The target is a YdhG-like domain-containing protein from Flavobacteriales.

Target sequence: MKPSEVYILRQSSAFQEIIFYVISVIEQEIEGVELLFKWGIPYFYYHKKPFIYIAPNKTKGFVDVGFARGFQLHLHQSILIDENRNTVKSLRYFNIDSVDDSVLRDLIQEAKLLYKKIA

Starting binder, a nanobody numbered sequentially along its chain: EVQLVESGGGLVQPGGSLRLSCAASGFTFNDDYGIGWVRRAPGKGEELVARYSLGPGFTYYADSVKGRFTISADISKNTAYLQMNSLRVEDTAVYYCAREDFSSEEDGYFDIWGQGTLVTVSS

Structure prediction before any mutation:
């Protein structure tokens, strides 16, 4: 069992539902994306670069979906959270019902365009 | 030329504080990279003291320094920092700043190293 899978299965049912859904969407939208386990959390890499991480926050009660190049995104800016970070912006999901599928997919596809293939 | 240059080392009494700086040139701090601080004391091997992810700001600290040392970075200045508080004699070492390349699948892979700065904690 991959380290990321072990980590996700230890989360609450509510968090697992969000995390597995977000993973499925990323994998549907992006061919060649890799799910790694970095910094103790699920971390997608695209073209060998950090792409999107998924960080449950048990204390605050949300799943943080962080876009590594989030400051370069232009869509849905009123929804994205920067929290005084310099490159990363996040979507924050408190429950599965709060996941806006179209916003998530729009941002994933825009983020994809920020990555050049390695020759 | 890609370089890291450490500064801020010196002689300090036990219980004192120092702030180390690591100025980068030849590349820009971004989400592809992290910064680590590694120390080497006389007669001892290398110890990874702290790691910092330049994009998300995730941190790692060795147990020996947790609660006393704080790693940070200022992206706009292309500079990382190690704030060292409550210093002890056993913190005496040469401190190296190093760039972590997140393209590696191996955690803690450092590809560029500074020359080091000496920290001496003594009465």
């Amino acid at each position: 069992m991959k380290p990321s899978e072990v980590y996700i299965l230890r989360q609450s049912s509510a968090f697992q539902e969000i995390i597995f859904y977000v993973i499925s969407v990323i994998e549907q939208e992006i061919e060649g994306v890799e799910l790694l386990f970095k910094w103790g959390i699920p971390y997608f890499y695209y073209h060998k670069k950090p792409f999107i991480y998924i960080a449950p926050n048990k204390t605050k009660g949300f799943v943080d979906v962080g876009f590594a190049r989030g400051f370069q995104l232009h869509l849905h800016q009123s929804i994205l959270i920067d929290e005084n970070r310099n490159t990363v912006k996040s979507l924050r999901y408190f429950n599965i019902d709060s996941v806006d599928d179209s916003v998530l997919r729009d941002l994933i596809q825009e983020a994809k365009l920020l990555y050049k293939k390695i020759a | 030329e890609v370089q890291l240059v450490e500064s801020g080392g010196g002689l300090v009494q036990p219980g004192g504080s120092l702030r180390l700086s690591c100025a980068a040139s030849g590349f820009t701090f971004n989400d592809d990279y992290g910064i680590g601080w590694v120390r080497r004391a006389p007669g001892k091997g290398e110890e990874l003291v702290a790691r910092y992810s330049l994009g998300p700001g995730f941190t790692y600290y060795a147990d020996s320094v947790k609660g006393r040392f704080t790693i940070s970075a200022d992206i706009s200045k292309n500079t990382a920092y190690l704030q060292m508080n409550s210093l002890r004699v056993e913190d005496t070492a040469v401190y190296y700043c190093a760039r972590e390349d997140f393209s590696s699948e191996e955690d803690g892979y450092f590809d560029i190293w500074g020359q080091g700065t000496l920290v001496t904690v003594s009465s």

All structures and effects on binding described here are computed predictions, plausible but never measured.

## Variant 1: G55S

G55, in the binder's CDR2, only grazes target residues T87 and V88, and G55S gives it a small polar side chain. Against the incumbent, here the starting design, the variant is predicted to be worse.

The serine packs against target T87 and forms hydrogen bonds with it and with the backbone of A68. CDR3 also gains contacts, but binder D31, I75 and F102 lose their packing on target A68, N86 and W39, respectively. Making room for a side chain probably shifts the binder at a cost that the new bonds cannot repay.

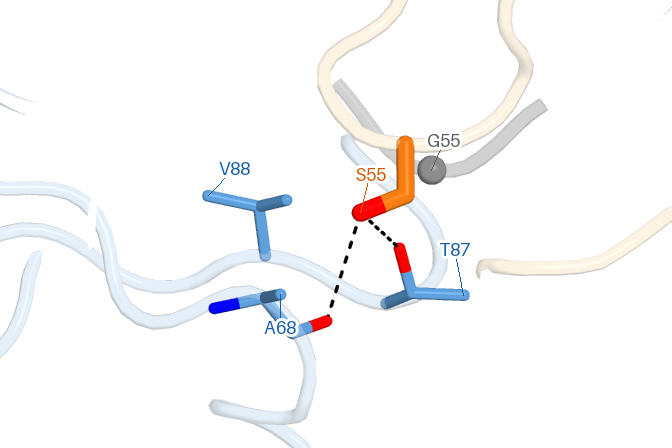
G55S beside target A68, T87 and V88, with the old side chain in gray, the new one in orange and target residues in blue. Dashes in these pictures mark polar contacts in a single prediction; a bond that most other predictions lack is treated as absent in the text.

## Variant 2: Y52T

Y52T replaces a CDR2 tyrosine that has only marginal contact with target W39. The variant is predicted to keep about the same affinity, and the incumbent stays.

Threonine makes equally little contact with W39. Since so large a ring can be removed with little effect, it probably contributes little to the interface.

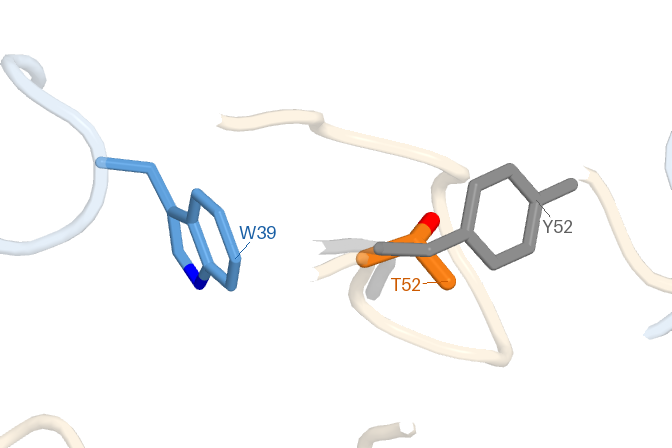
Y52T shown with target W39.

## Variant 3: F58Y

F58 in CDR2 rests against target W39, I41 and Y53, and F58Y adds a hydroxyl to its ring. In the prediction, this change seems to hurt badly.

The variant cannot be placed reliably on the target, so its contacts are unknown. A hydroxyl needs both space and a hydrogen-bond partner, and this largely hydrophobic patch may offer neither at the tip of the ring.

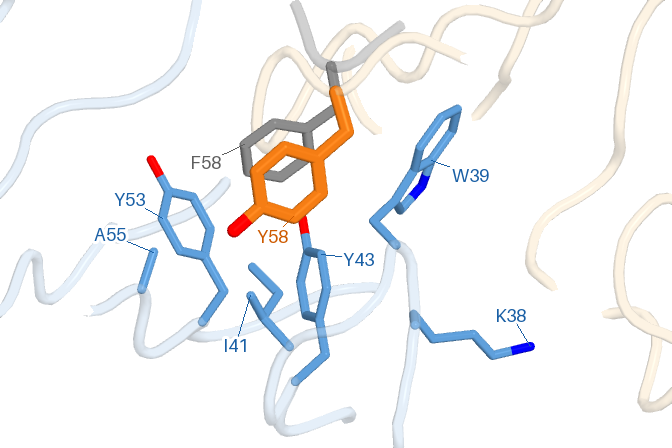
F58Y laid onto the earlier design's pose, with target K38, W39, I41, Y43, Y53 and A55.

## Variant 4: S53R

S53R puts a long, positively charged side chain in place of a CDR2 serine that lies against target W39. Following this mutation, predicted binding is reduced.

Arginine still contacts W39, but target K38 loses both its backbone hydrogen bond with binder E105 and its salt bridge with binder D107. The added bulk or charge may disturb the way CDR3 meets that lysine.

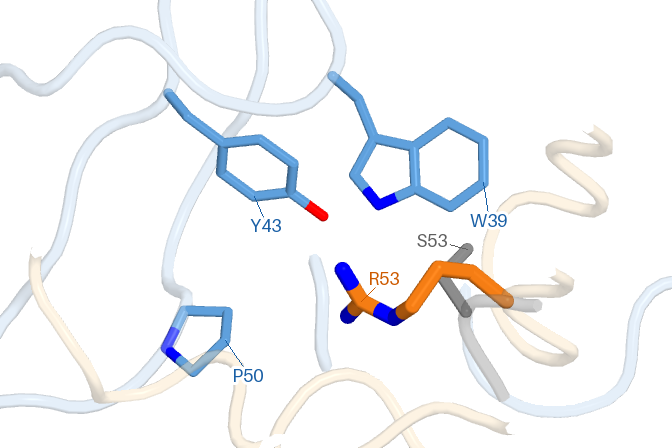
S53R shown with target W39, Y43 and P50.

## Variant 5: D31F

D31 in CDR1 packs against target A68 and forms a salt bridge with R69. Incorporating D31F is expected to leave affinity essentially unchanged, and the mutation is not carried forward.

Phenylalanine keeps the A68 contact but gives up the salt bridge, while binder E105 loses its backbone hydrogen bond to target K38. The negative charge at position 31 therefore appears dispensable, or at least replaceable by nonpolar contact.

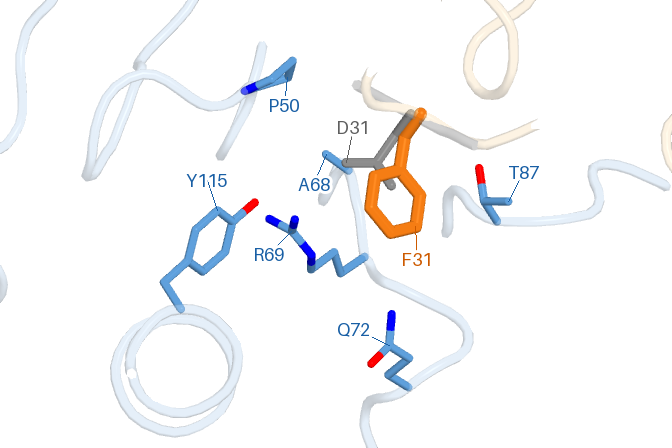
D31F shown with target P50, A68, R69, Q72, T87 and Y115.

## Variant 6: G55R

G55R installs arginine at the CDR2 glycine that skims target T87 and V88. Relative to the incumbent, the computed result is far worse.

No dependable model of the complex emerges. Together with the serine result, this suggests that the loop passes too close to the target to carry a side chain comfortably, or needs a backbone shape that favors glycine.

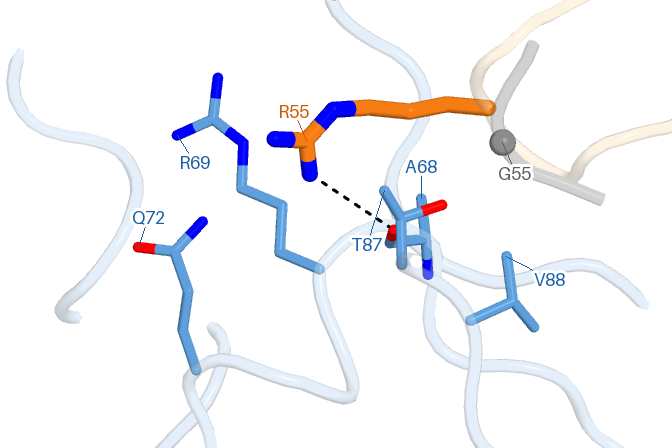
G55R shown with target A68, R69, Q72, T87 and V88.

## Variant 7: S103D

S103 in CDR3 lightly touches target K48 and K49, and S103D places a negative charge beside these lysines. The variant loses predicted affinity.

The aspartate does form a salt bridge with K49, and nothing is lost elsewhere, so the contacts do not explain the result. One possibility is that K49, already paired with binder D32, offers too little to offset stripping water from another carboxylate.

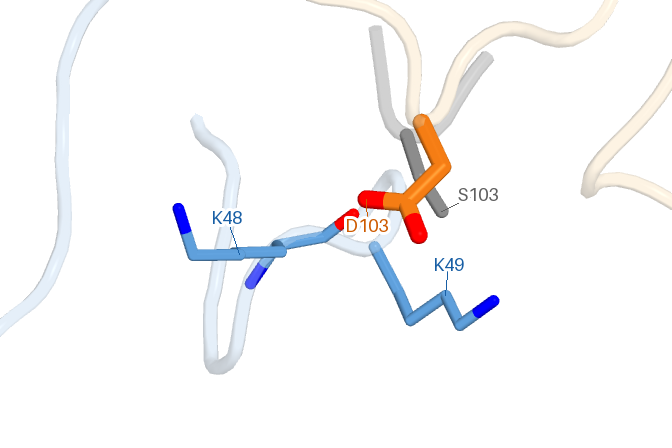
S103D shown with target K48 and K49.

## Variant 8: Y52F

Y52F removes the hydroxyl from the CDR2 tyrosine at the edge of target W39. The change seems to do little to modelled binding, so the starting design remains the incumbent.

Phenylalanine is just as peripheral. Elsewhere, binder D107 trades its salt bridge with target K38 for packing on that lysine and a hydrogen bond to the W39 backbone. Binder F102 and E105 lose their respective contacts with W39 and K38. These shifts apparently balance out.

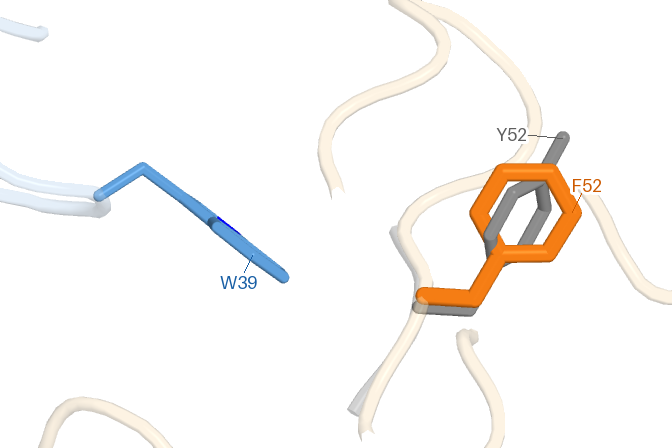
Y52F shown with target W39.

## Variant 9: P56R

P56 in CDR2 nestles against target Y53 and V88, and P56R exchanges its compact ring for a flexible, charged chain. Following the mutation, predicted binding is sharply reduced.

The variant has no well-defined position on the target. Proline probably both shapes the loop and fits a nonpolar surface, and arginine is poorly suited to either role.

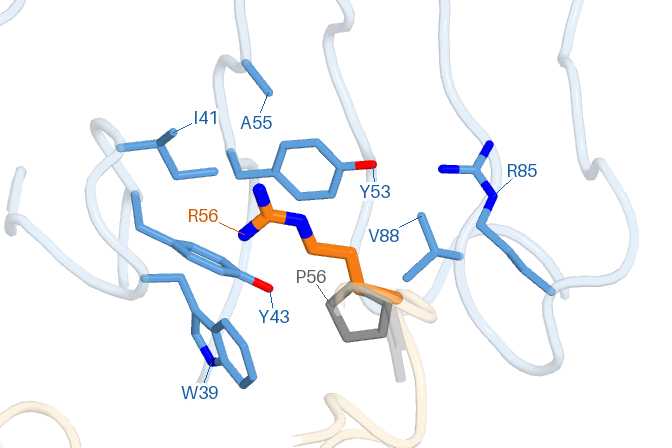
P56R shown with target W39, I41, Y43, Y53, A55, R85 and V88.

## Variant 10: F58N

F58N substitutes a small amide for the binder ring that contacts target W39, I41 and Y53. Incorporating it is expected to reduce affinity greatly.

Again, the bound arrangement is too uncertain to interpret. Asparagine removes hydrophobic surface, whereas tyrosine keeps it and adds a polar tip. The poor showing of both suggests that this patch selects for shape as well as nonpolar character.

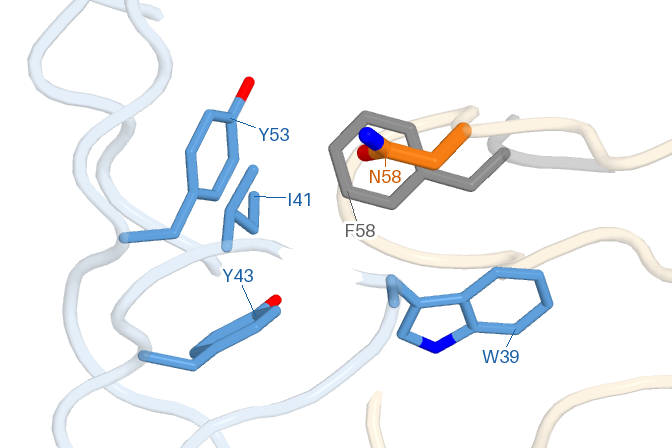
F58N shown with target W39, I41, Y43 and Y53.

## Variant 11: D107E

D107 in CDR3 forms a salt bridge with target K38, and D107E lengthens it by one methylene while keeping the charge. Compared with the incumbent, the variant is predicted to be better, and it takes over as the incumbent.

In place of the salt bridge, glutamate makes a hydrogen bond to the backbone of target W39. Its extra reach may let it meet the backbone with good geometry, giving it a less mobile partner than the end of a lysine.

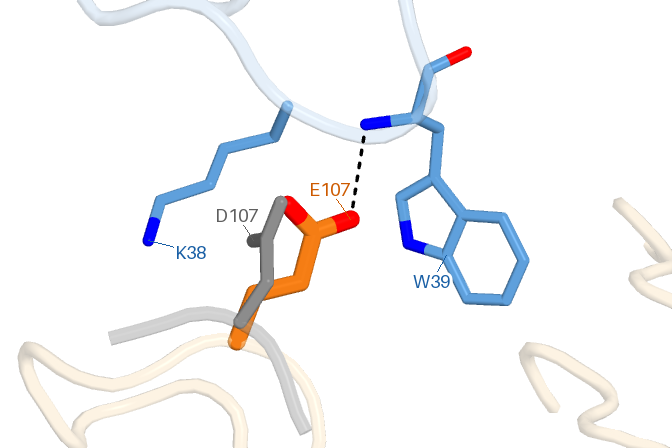
D107E shown with target K38 and W39.

## Variant 12: G55L

In the new incumbent, binder G55 brushes the target loop formed by R85, N86, T87 and V88. The G55L variant suffers a large loss of predicted affinity.

No convincing complex is obtained. Nonpolar leucine fares poorly, as charged arginine does, which points to size or backbone geometry as the likely constraint.

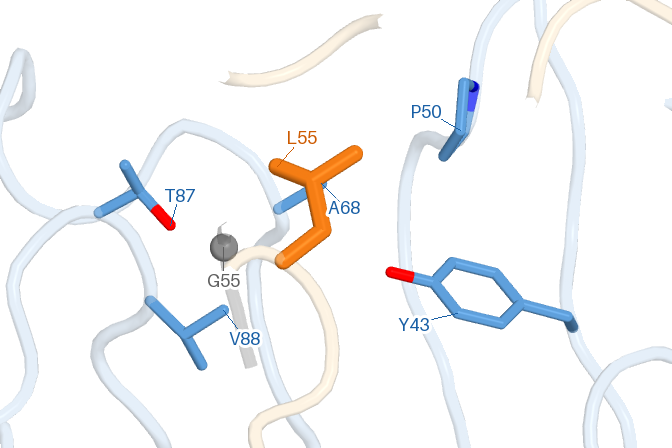
G55L shown with target Y43, P50, A68, T87 and V88.

## Variant 13: E105D

E105D shortens an acidic CDR3 residue that, in this incumbent, only just reaches target K38. The change seems to make no real difference to computed binding and is not retained.

Aspartate makes glancing contact with target K38 and K48. Neither acid engages these lysines firmly, which may be why length matters less here than at binder position 107.

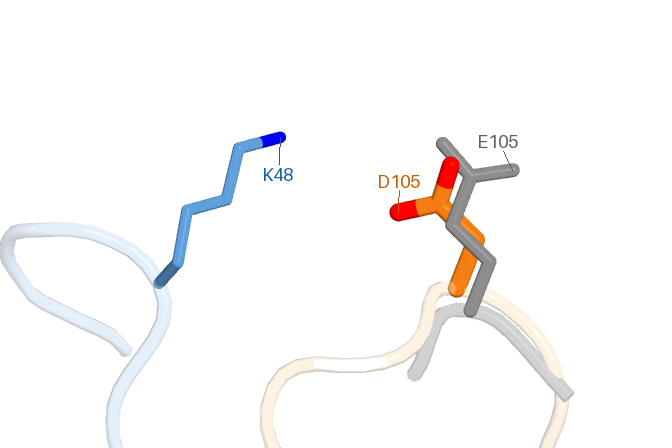
E105D shown with target K48.

## Variant 14: G55S

G55S is now made in the binder carrying D107E, where the glycine lies lightly along target R85 through V88. Following the mutation, predicted binding is greatly reduced.

This time the serine variant cannot be positioned with any certainty. The penalty has the same direction as in the starting design but is larger, suggesting that its size depends on the rest of the binder.

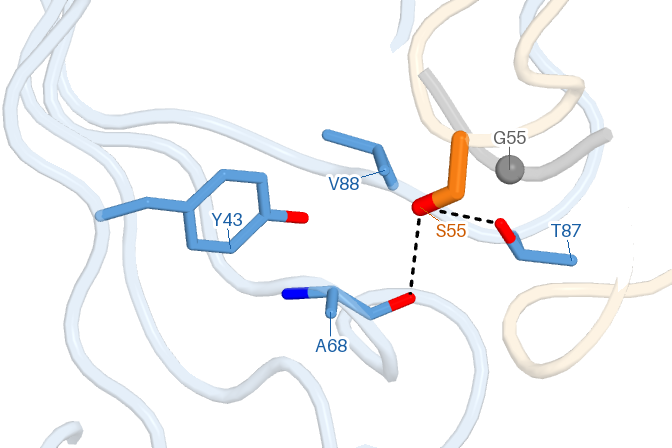
G55S shown with target Y43, A68, T87 and V88.

## Variant 15: S53N

S53N replaces the CDR2 serine that packs against target W39 with a slightly larger, neutral amide. Incorporating it is expected to boost affinity, and the incumbent becomes S53N/D107E.

Asparagine preserves the W39 contact, and binder D31 now packs against target T87. A modest increase in size may settle CDR1 and CDR2 more snugly without the disruption seen with arginine, although the contacts at position 53 itself show no clear cause.

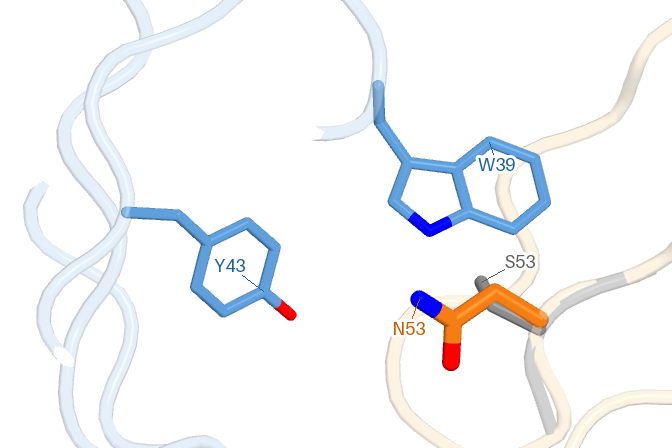
S53N shown with target W39 and Y43.

## Variant 16: D31Q

Binder D31 now combines its salt bridge to target R69 with packing on T87, and D31Q makes it longer and neutral. Against the incumbent, the modelled result is better, so D31Q/S53N/D107E is carried forward.

Glutamine lies against target A68, R69 and T87, and binder S103 gains packing on target K48. Broader contact appears to outweigh the lost salt bridge. This is consistent with D31F in the starting design, which also gives up the charge but packs only against A68 and brings no gain.

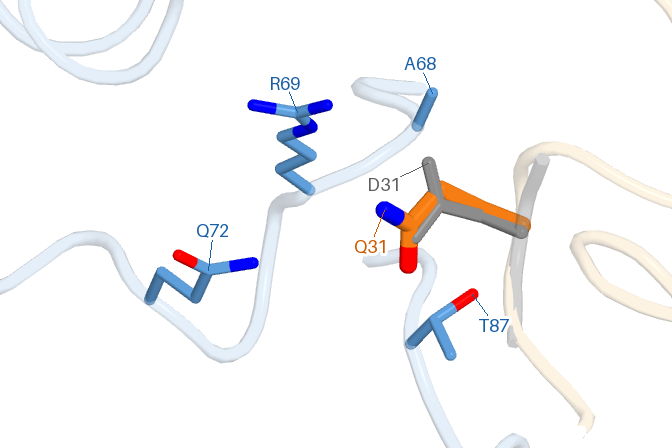
D31Q shown with target A68, R69, Q72 and T87.

## Variant 17: P56M

P56M puts a flexible, nonpolar side chain in place of the CDR2 proline that contacts target Y53 and V88. The variant is predicted to lose affinity.

Methionine keeps the Y53 contact and reaches target Y43, but leaves V88. Binder F58 loses its packing on target Y53, and binder S103 swaps packing on target K48 for a hydrogen bond to K49. Methionine seems easier to accommodate than arginine, yet probably cannot hold the loop and F58 in place as proline does.

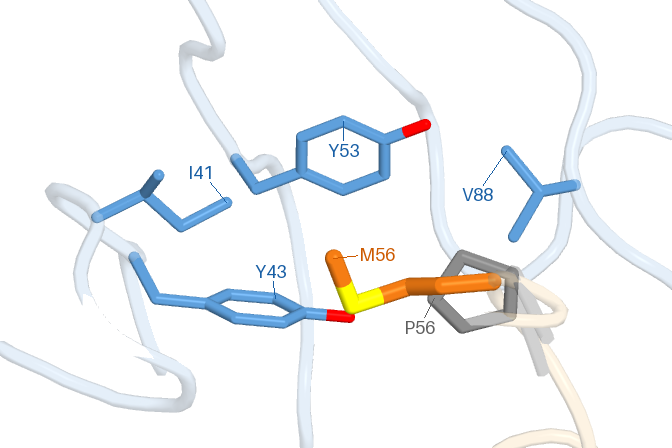
P56M shown with target I41, Y43, Y53 and V88.

## Variant 18: R51F

R51 in CDR2 lies against target W39, and R51F offers that tryptophan an aromatic neighbor instead. The change seems to hurt predicted binding severely, and the incumbent stands.

Phenylalanine still contacts W39, as binder L48 and Y60 now do, and binder F58 reaches target A55. However, binder N53 and P56 lose their packing on target W39 and V88, respectively, and the salt bridge from binder D32 to target R69 breaks. The binder appears to resettle around the tryptophan at the expense of its wider fit.

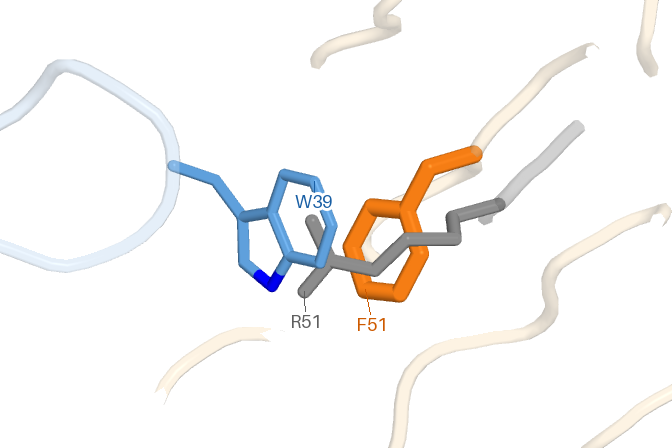
R51F shown with target W39.

## What the target wants

The best design overall is D31Q/S53N/D107E. It is predicted to bind far better than the starting design, with a confidently modelled interface.

Final sequence: EVQLVESGGGLVQPGGSLRLSCAASGFTFNQDYGIGWVRRAPGKGEELVARYNLGPGFTYYADSVKGRFTISADISKNTAYLQMNSLRVEDTAVYYCAREDFSSEEEGYFDIWGQGTLVTVSS

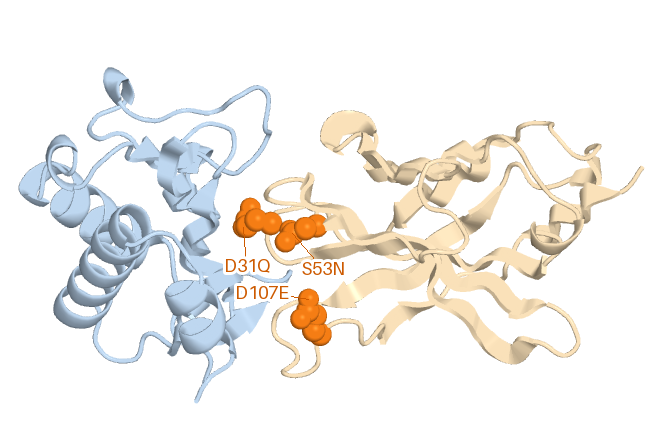
The whole final complex, with the target in pale blue, the binder in pale orange and the side chains of D31Q/S53N/D107E as orange spheres.

The predictions favor a binder that surrounds target W39. Binder R51, N53, F58 and F102 all pack against it, while E107 hydrogen-bonds to its backbone and rests on target K38. Among the residues compared, the preference is for arginine at 51, a modest neutral amide at 53, phenylalanine at 58 and the longer acid at 107. CDR2 also does best with glycine at 55, beside the target loop, and proline at 56, against target Y53 and V88.

In CDR1, glutamine is favored at 31, where it spans target A68, R69 and T87. Binder D32 forms salt bridges with target K49 and R69, though its importance, like that of F102, is untested by mutation. Binder positions 52 and 105 tolerate the substitutions tried.

The predictions argue against adding a side chain at binder position 55, a long chain at 56, a polar group at 58, arginine at 53, phenylalanine at 51 or aspartate at 103. They favor small adjustments of reach and polarity that leave the packing of CDR2 intact.